Side-chain swaps in an antibody Fv against a glutaredoxin domain-containing protein

The target was a glutaredoxin domain-containing protein from Actinomycetota: MSEVIFYGADWCSDCRRSKAQLNELGVKYELRDVEKEPEFAIQSELVAGRKNIPVILFEDGKFLVEPSNIQLADALRERGLIA

The starting antibody Fv, with heavy (HC) and light (LC) chains each numbered sequentially, was: VH: DVQLQESGPSLVKPSQTLSLTCSVTGDSVTDDAWSWIRKFPGNRLEYMGYVYGKDYIFYNPSLKSRISITRDTSKNQYYLDLNSVTTEDTATYYCANRIKTYWGQGTLVTVSA VL: DIVLTQSPATLSVTPGNSVSLSCRASQSVPGFLHWYQQKSHESPRLLIKYVARRLSGIPSRFRGRGRGTRFRLSINSVETEDFGMYFCQQGDRPLVTFGGGTKLEIK

The two are predicted to dock like this:
């Protein structure tokens, strides 16, 4: 069961950057491709209130939209997903 | 402000097709996911399906052989057709958009001989 | 399908007292648990999305919490306008499902 859900698309450079950060930090996440699965596009917009990606959703219902690497690392640390 | 209004017959005979219209103001039926939800006697809610974007459609598998959801963008309306109804299809039917979470007022449809 | 089980089915309360409504999911729904209110002769109204995010205009006496498969809606100091049905809803799967509801009624 993944504690992090990642909404994104292959063409999105911010998505590639944040995925690379998660991979480098060893954080497991569930990738939800909004271009390939229309259901995930709906979910992403419902979560964020806007169409921007990536949207990164945590188990506590909090989320980030297009976060900087610092913002994502802070959110992960807050939740004990990294040191 | 987004407003949704259901319209259609309140009484349908078994084996017929239940047809409802949702009229939308304040938003475009092309911009959100547009759904039908029903509430049975006894307060059980069931999500029936939705249309999204250009031509994506999702149907509840329990209804997949009987349900059709379509849109008319020129009238800014979307529709429910439910074929071969039985008395178990008696419910209050709601139209709703999924992302912005506006709901119509609901329309009771009774299926009775 | 994800089954949502709400308890109790009916909750009788005197205005001014606090209550807590339970929703249990048959599978984990990470963050995708929502709460609706439906008063008599009205459409459902979304109160809380994503476990704890109150919508604009929803009084702070409504609070959600939980994770995984166990979720609760709390109403501190119930007011007479709060009586009605409360449904939890999951949206983690393409097939959206609702709980069976809790009726909040005056004692």
């Amino acid at each position: 069961m993944s504690e992090v859900i990642f909404y994104g698309a292959d063409w999105c450079s911010d998505c590639r950057r944040s995925k690379a950060q998660l991979n480098e930090l060893g954080v497991k996440y569930e990738l939800r491709d909004v271009e390939k699965e229309p259901e995930f596009a709906i979910q992403s917009e419902l979560v964020a209130g806007r169409k921007n990606i990536p949207v990164i959703l945590f188990e506590d219902g909090k989320f980030l939209v297009e976060p900087s690497n610092i913002q994502l690392a802070d959110a992960l640390r807050e939740r004990g997903l990294i040191a | 402000d987004v407003q949704l209004q259901e319209s259609g017959p309140s009484l349908v005979k078994p084996s017929q097709t239940l047809s409802l219209t949702c009229s939308v103001t304040g938003d475009s039926v092309t911009d959100d996911a547009w759904s039908w939800i029903r509430k049975f006697p006894g307060n059980r809610l069931e999500y029936m399906g939705y249309v999204y974007g250009k031509d994506y459609i999702f149907y509840n598998p329990s209804l997949k052989s009987r349900i059709s959801i379509t849109r008319d963008t020129s009238k800014n309306q979307y529709y429910l057709d439910l074929n071969s109804v039985t008395t178990e299809d008696t419910a209050t039917y709601y139209c709703a958009n999924r992302i912005k979470t506006y709901w119509g007022q609901g329309t009771l449809v009774t299926v009775s001989a | 399908d994800i089954v949502l089980t709400q308890s109790p089915a009916t909750l009788s309360v005197t205005p001014g007292n606090s209550v807590s409504l339970s929703c249990r999911a048959s599978q984990s729904v990470p963050g995708f648990l929502h709460w609706y209110q439906q008063k008599s002769h009205e459409s459902p109204r979304l109160l809380i999305k994503y476990v704890a995010r109150r919508l604009s205009g929803i009084p702070s006496r409504f609070r959600g919490r939980g994770r995984g498969t166990r979720f609760r809606l709390s109403i501190n100091s119930v007011e007479t306008e709060d009586f009605g049905m409360y449904f939890c809803q999951q949206g983690d799967r393409p097939l959206v499902t609702f709980g069976g509801g809790t009726k909040l009624e005056i004692k």

All structures and binding effects here were computed rather than measured, and may be mistaken.

Trial 1. When the binder underwent HC Ala33→Arg, in CDR-H1, its complex with the target was predicted to form far less readily. The alanine had rested against Ile42, on a helix of the target. No reliable pose emerged for the variant, but a long, charged side chain probably could not fit where a methyl group had met a hydrophobic surface. The starting design remained the current lead.

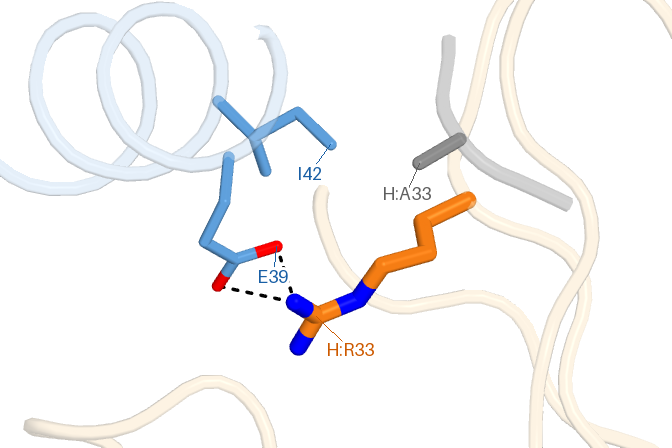
HC Ala33→Arg beside target Glu39 and Ile42, with the old side chain in gray, the new one in orange and target residues in blue. In every panel, a dashed line is a polar contact in that particular model; the description keeps to bonds found in a majority of the models.

Trial 2. The LC Lys49→Trp variant, set against the current lead, was modelled as a roughly equivalent binder. This framework lysine had only grazed target Leu46, and tryptophan only grazed Leu46 and Val47. The position seemed too peripheral for a large ring to bury much surface, and the swap was not kept.

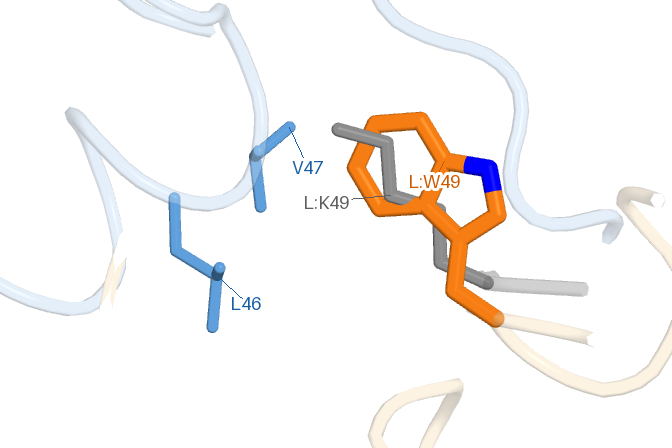
LC Lys49→Trp with target Leu46 and Val47.

Trial 3. The predicted affinity of the HC Ile99→Asn variant came out behind that of the current lead. In CDR-H3, the isoleucine had packed against Ile42 and Glu45 of the target helix. The variant could not be placed with confidence, though a polar amide was plausibly a poor substitute for that hydrocarbon contact. Isoleucine stayed.

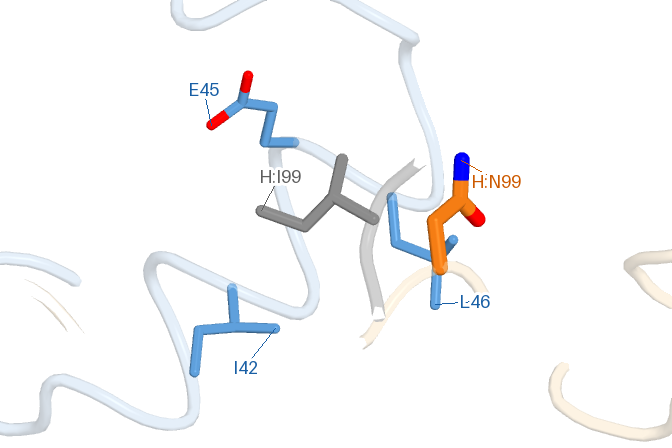
HC Ile99→Asn, laid onto the earlier design's pose, with target Ile42, Glu45 and Leu46.

Trial 4. With HC Ile99→Trp, the binder's predicted hold on the target loosened greatly. Again no dependable pose replaced the packing on target Ile42 and Glu45. Since both a polar residue and a bulky aromatic one had lost ground, the site appeared to need a nonpolar side chain of modest size. The swap was discarded.

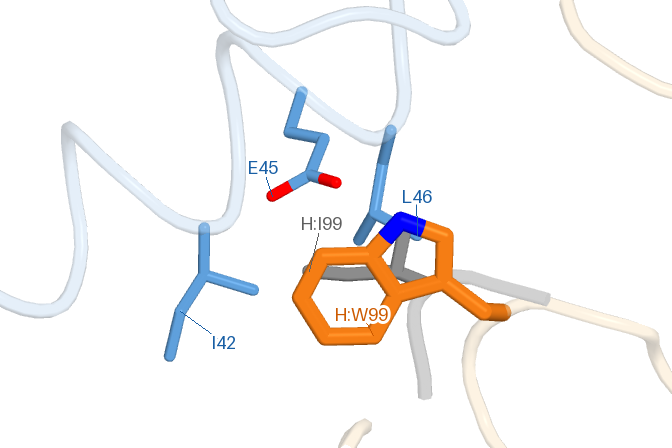
HC Ile99→Trp with target Ile42, Glu45 and Leu46.

Trial 5. After LC Gly91→Asp, in CDR-L3, the complex was expected to form less readily. The backbone hydrogen bond to target Gln43 survived, and the side chain gained no contact, so the contacts alone did not explain the decline. One possibility was the cost of shielding a carboxylate from water near target Leu46. The current lead kept its glycine.

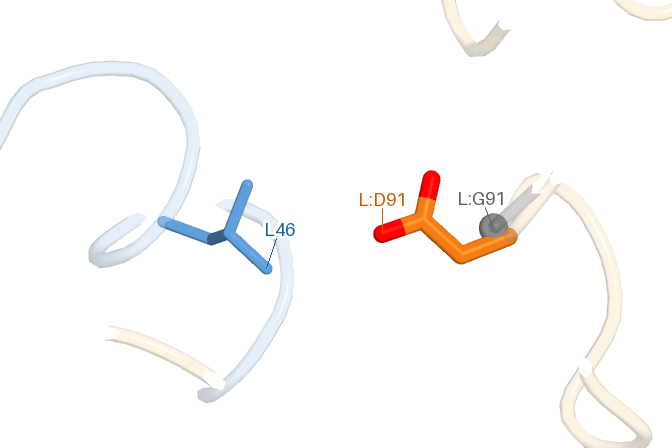
LC Gly91→Asp with target Leu46.

Trial 6. The LC Gly31→Lys variant was predicted to bind about as well as the current lead. This CDR-L1 glycine had just brushed target Phe58, Glu59 and Gly61. Lysine hydrogen-bonded to the backbone of target Ser2 and lay against Ile5, Leu57, Phe58 and Glu59, while LC Ser28 lost its contact with target Met1. That loss, or the cost of ordering a flexible side chain, may have offset the gains. The swap was not adopted.

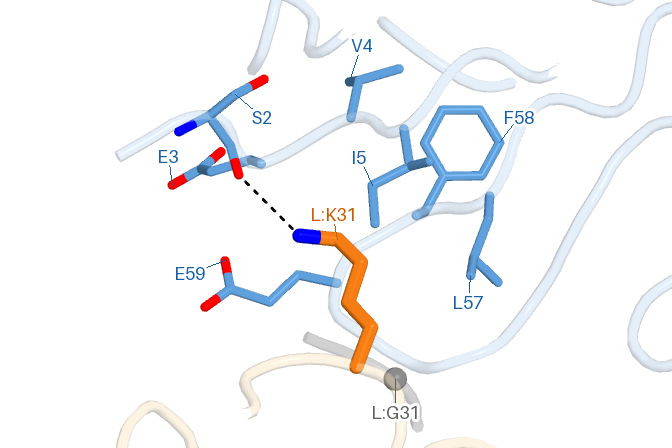
LC Gly31→Lys with target Ser2, Ile5, Leu57, Phe58 and Glu59.

Trial 7. The computed affinity of the LC Phe32→His variant came out far ahead. In CDR-L1, phenylalanine had packed against target Tyr7, Gln43, Val47 and Leu57. Histidine gave up Val47, kept Gln43 and Leu57, and formed a hydrogen bond to Tyr7. Nearby, LC Pro30 gained contact with target Glu59, and LC Val51 with Asp60 and Gly61. The smaller, polar ring probably suited this partly polar site, giving the tyrosine a partner and letting the neighbouring loops settle closer. This variant became the current lead.

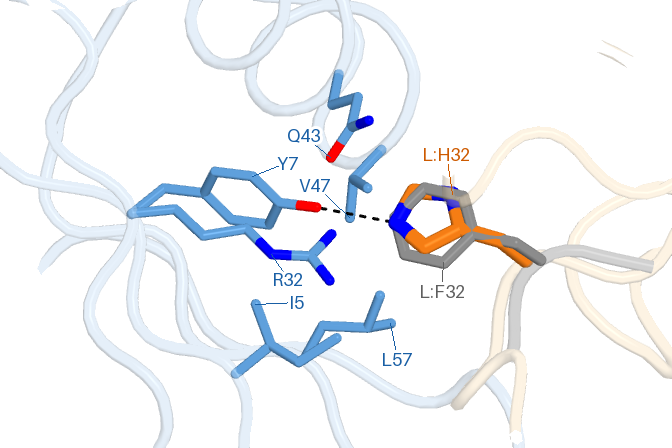
LC Phe32→His with target Ile5, Tyr7, Arg32, Gln43, Val47 and Leu57.

Trial 8. With HC Arg98→Pro, in CDR-H3, the modelled hold on the target loosened. Arginine had formed a salt bridge with target Glu39 and packed against Ile42, whereas proline scarcely reached Leu46. HC Ala33 and Ile99 also lost Ile42, and HC Tyr52 left target Pro38. HC Tyr52 gained a hydrogen bond to target Glu45 and HC Tyr56 met Ile42, but HC Asp32 came close to the like charge of Glu45. The heavy chain seemed to have shifted along the helix without its anchor, and arginine was retained.

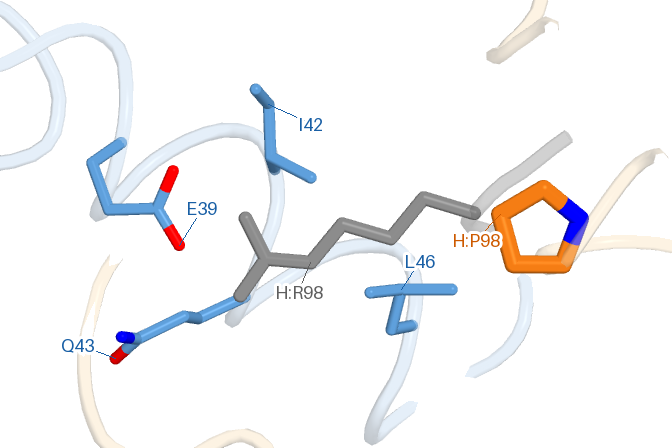
HC Arg98→Pro with target Glu39, Ile42, Gln43 and Leu46.

Trial 9. Once the binder underwent LC Pro94→Ala, the complex was predicted to form more readily. Both residues packed against target Glu39 from CDR-L3, so the contacts did not account for the gain. Removing the proline ring may have let the loop adopt a more comfortable shape. The swap joined LC His32 in the current lead.

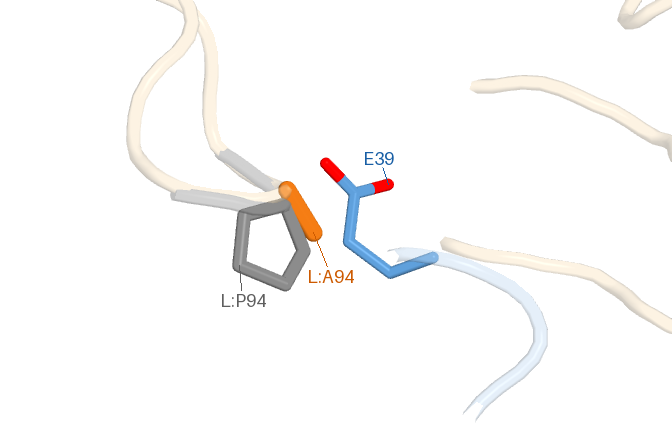
LC Pro94→Ala with target Glu39.

Trial 10. The LC Pro30→Phe variant, compared with the current lead, was a roughly equal binder in the prediction. From CDR-L1, proline had touched target Ile5 and Glu59, and phenylalanine extended this to Glu3, Val4, Leu57 and Phe58. However, a backbone-to-backbone hydrogen bond between LC Gly31 and target Glu59 disappeared. Broader packing was apparently traded against the fit of the loop, and proline stayed.

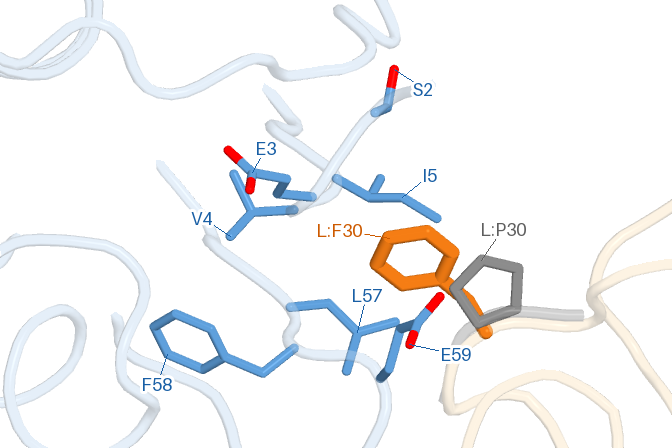
LC Pro30→Phe with target Glu3, Val4, Ile5, Leu57, Phe58 and Glu59.

Trial 11. The predicted affinity of the LC Gly91→Thr variant came out ahead. Threonine preserved the backbone hydrogen bond to target Gln43 and added packing against Leu46. Read alongside the aspartate of trial 5, this suggested that there was room for a small side chain, and that a neutral one bearing a methyl group suited the leucine better than a charged one. The swap was carried into the current lead.

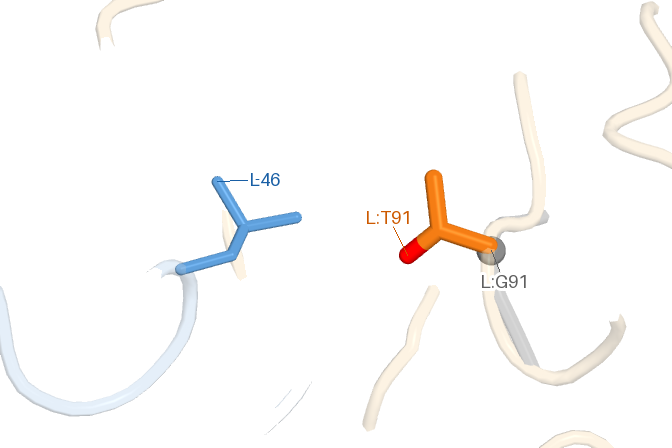
LC Gly91→Thr with target Leu46.

Trial 12. With LC Pro30→Phe, now in the presence of LC Thr91, the computed hold was essentially unchanged. The ring again spread over the target from Glu3 to Ile5 and from Leu57 to Glu59, and LC Gly31 again lost its backbone bond to Glu59. That glutamate also lost its salt bridge with LC Arg67, while gaining a hydrogen bond from the backbone of LC Gly68. These exchanges seemed to cancel, and the swap was set aside.

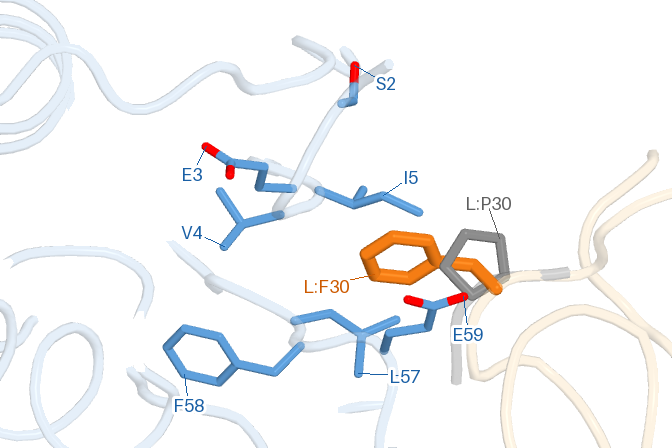
LC Pro30→Phe with target Glu3, Val4, Ile5, Leu57, Phe58 and Glu59.

Trial 13. After HC Arg98→Tyr, the complex was predicted to form far less readily. Tyrosine packed against target Ile42 and Leu46 but could not replace the salt bridge to Glu39. HC Tyr50 lost its hydrogen bond to Glu39 as well, and HC Ala33 and Tyr52 lost Ile42 and Pro38, respectively. New contacts, including HC Ile99 with target Leu46 and LC Tyr50 with the Val47 backbone, did not compensate. Charge pairing seemed to matter more here than packing, and the current lead stood.

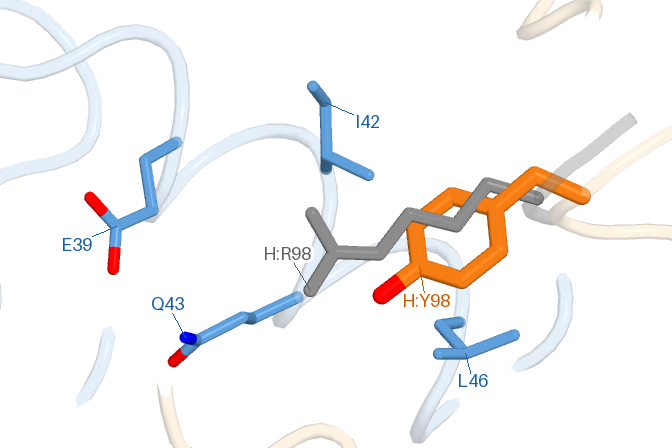
HC Arg98→Tyr with target Glu39, Ile42, Gln43 and Leu46.

Trial 14. The HC Arg98→Leu variant was modelled as a much weaker binder than the current lead. Leucine lay against target Leu46, abandoning Glu39 and Ile42, and HC Ala33, Tyr50 and Tyr52 lost the same contacts as in trial 13. HC Asp31 found a salt bridge with target Lys51 and HC Tyr52 bonded to Glu45, but HC Asp32 approached that same acid. A salt bridge elsewhere apparently could not stand in for the original, and the swap was dropped.

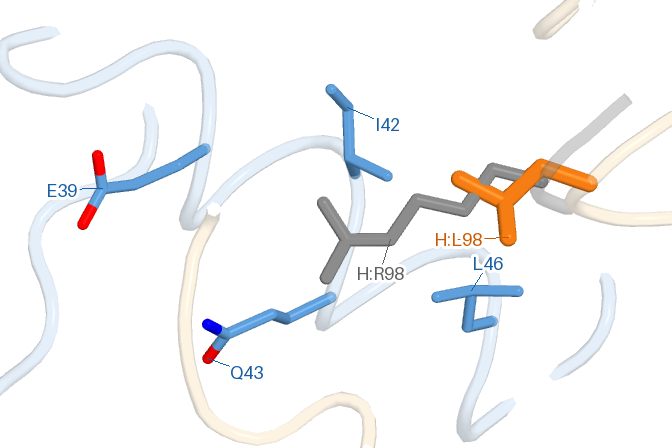
HC Arg98→Leu with target Glu39, Ile42, Gln43 and Leu46.

Trial 15. The expected affinity of the HC Tyr50→Met variant came out about even. In CDR-H2, methionine maintained the packing against target Ile42 but gave up the hydrogen bond to Glu39. That bond therefore looked dispensable, at least while HC Arg98 paired with the glutamate. The current lead kept its tyrosine.

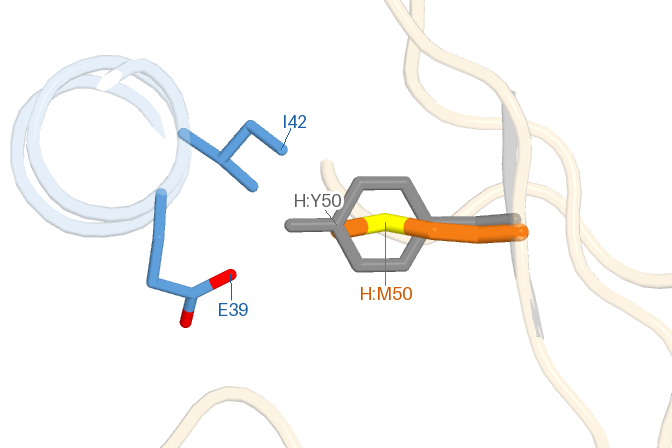
HC Tyr50→Met with target Glu39 and Ile42.

Trial 16. With HC Arg98→Asn, the predicted hold loosened sharply. Asparagine lost target Glu39 and Ile42 and only skimmed Leu46, while the surrounding contacts rearranged as they had with leucine. Polarity alone was not enough. Every replacement tried here lacked arginine's positive charge, which, together with its reach, probably held the heavy chain in register on the helix. The swap was not kept.

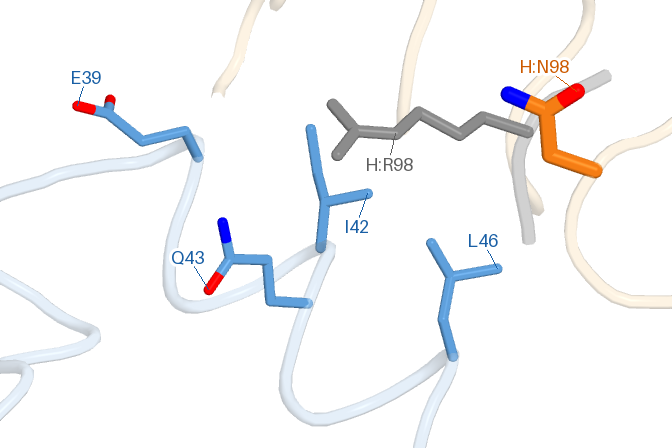
HC Arg98→Asn with target Glu39, Ile42, Gln43 and Leu46.

The best design overall was that of trial 11, combining LC Phe32→His, LC Pro94→Ala and LC Gly91→Thr. It had a confidently modelled interface and was predicted to bind far better than the starting Fv.

Its sequence was: VH: DVQLQESGPSLVKPSQTLSLTCSVTGDSVTDDAWSWIRKFPGNRLEYMGYVYGKDYIFYNPSLKSRISITRDTSKNQYYLDLNSVTTEDTATYYCANRIKTYWGQGTLVTVSA VL: DIVLTQSPATLSVTPGNSVSLSCRASQSVPGHLHWYQQKSHESPRLLIKYVARRLSGIPSRFRGRGRGTRFRLSINSVETEDFGMYFCQQTDRALVTFGGGTKLEIK

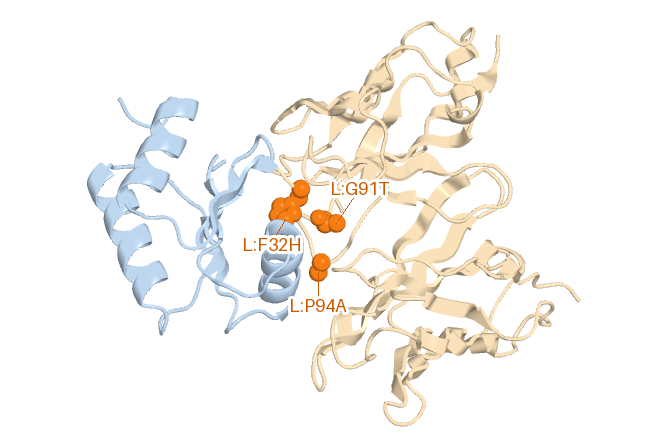
The whole final complex, with the target in pale blue, the binder in pale orange and the side chains that differ from the start as orange spheres.

Along the target helix, the predictions favored a long, positive side chain at HC 98 to pair with Glu39, and nonpolar packing around Ile42: small at HC 33, medium-sized and aliphatic at HC 99, and either tyrosine or methionine at HC 50. HC Tyr52 and Tyr56 covered target Pro38, though neither was varied. On the light chain, the predictions preferred a small, neutral side chain at LC 91 against target Leu46, alanine over proline at LC 94 beside Glu39, and above all a compact, hydrogen-bonding ring at LC 32 facing Tyr7. The final model also kept untested salt bridges from LC Asp92 to target Arg32 and from LC Arg67 to target Glu59.

The predictions argued against replacing HC Arg98, putting arginine at HC 33, making HC 99 polar or bulky, and placing an acid at LC 91. Larger side chains at LC 30, 31 and 49 touched more of the target without any clear gain in predicted binding.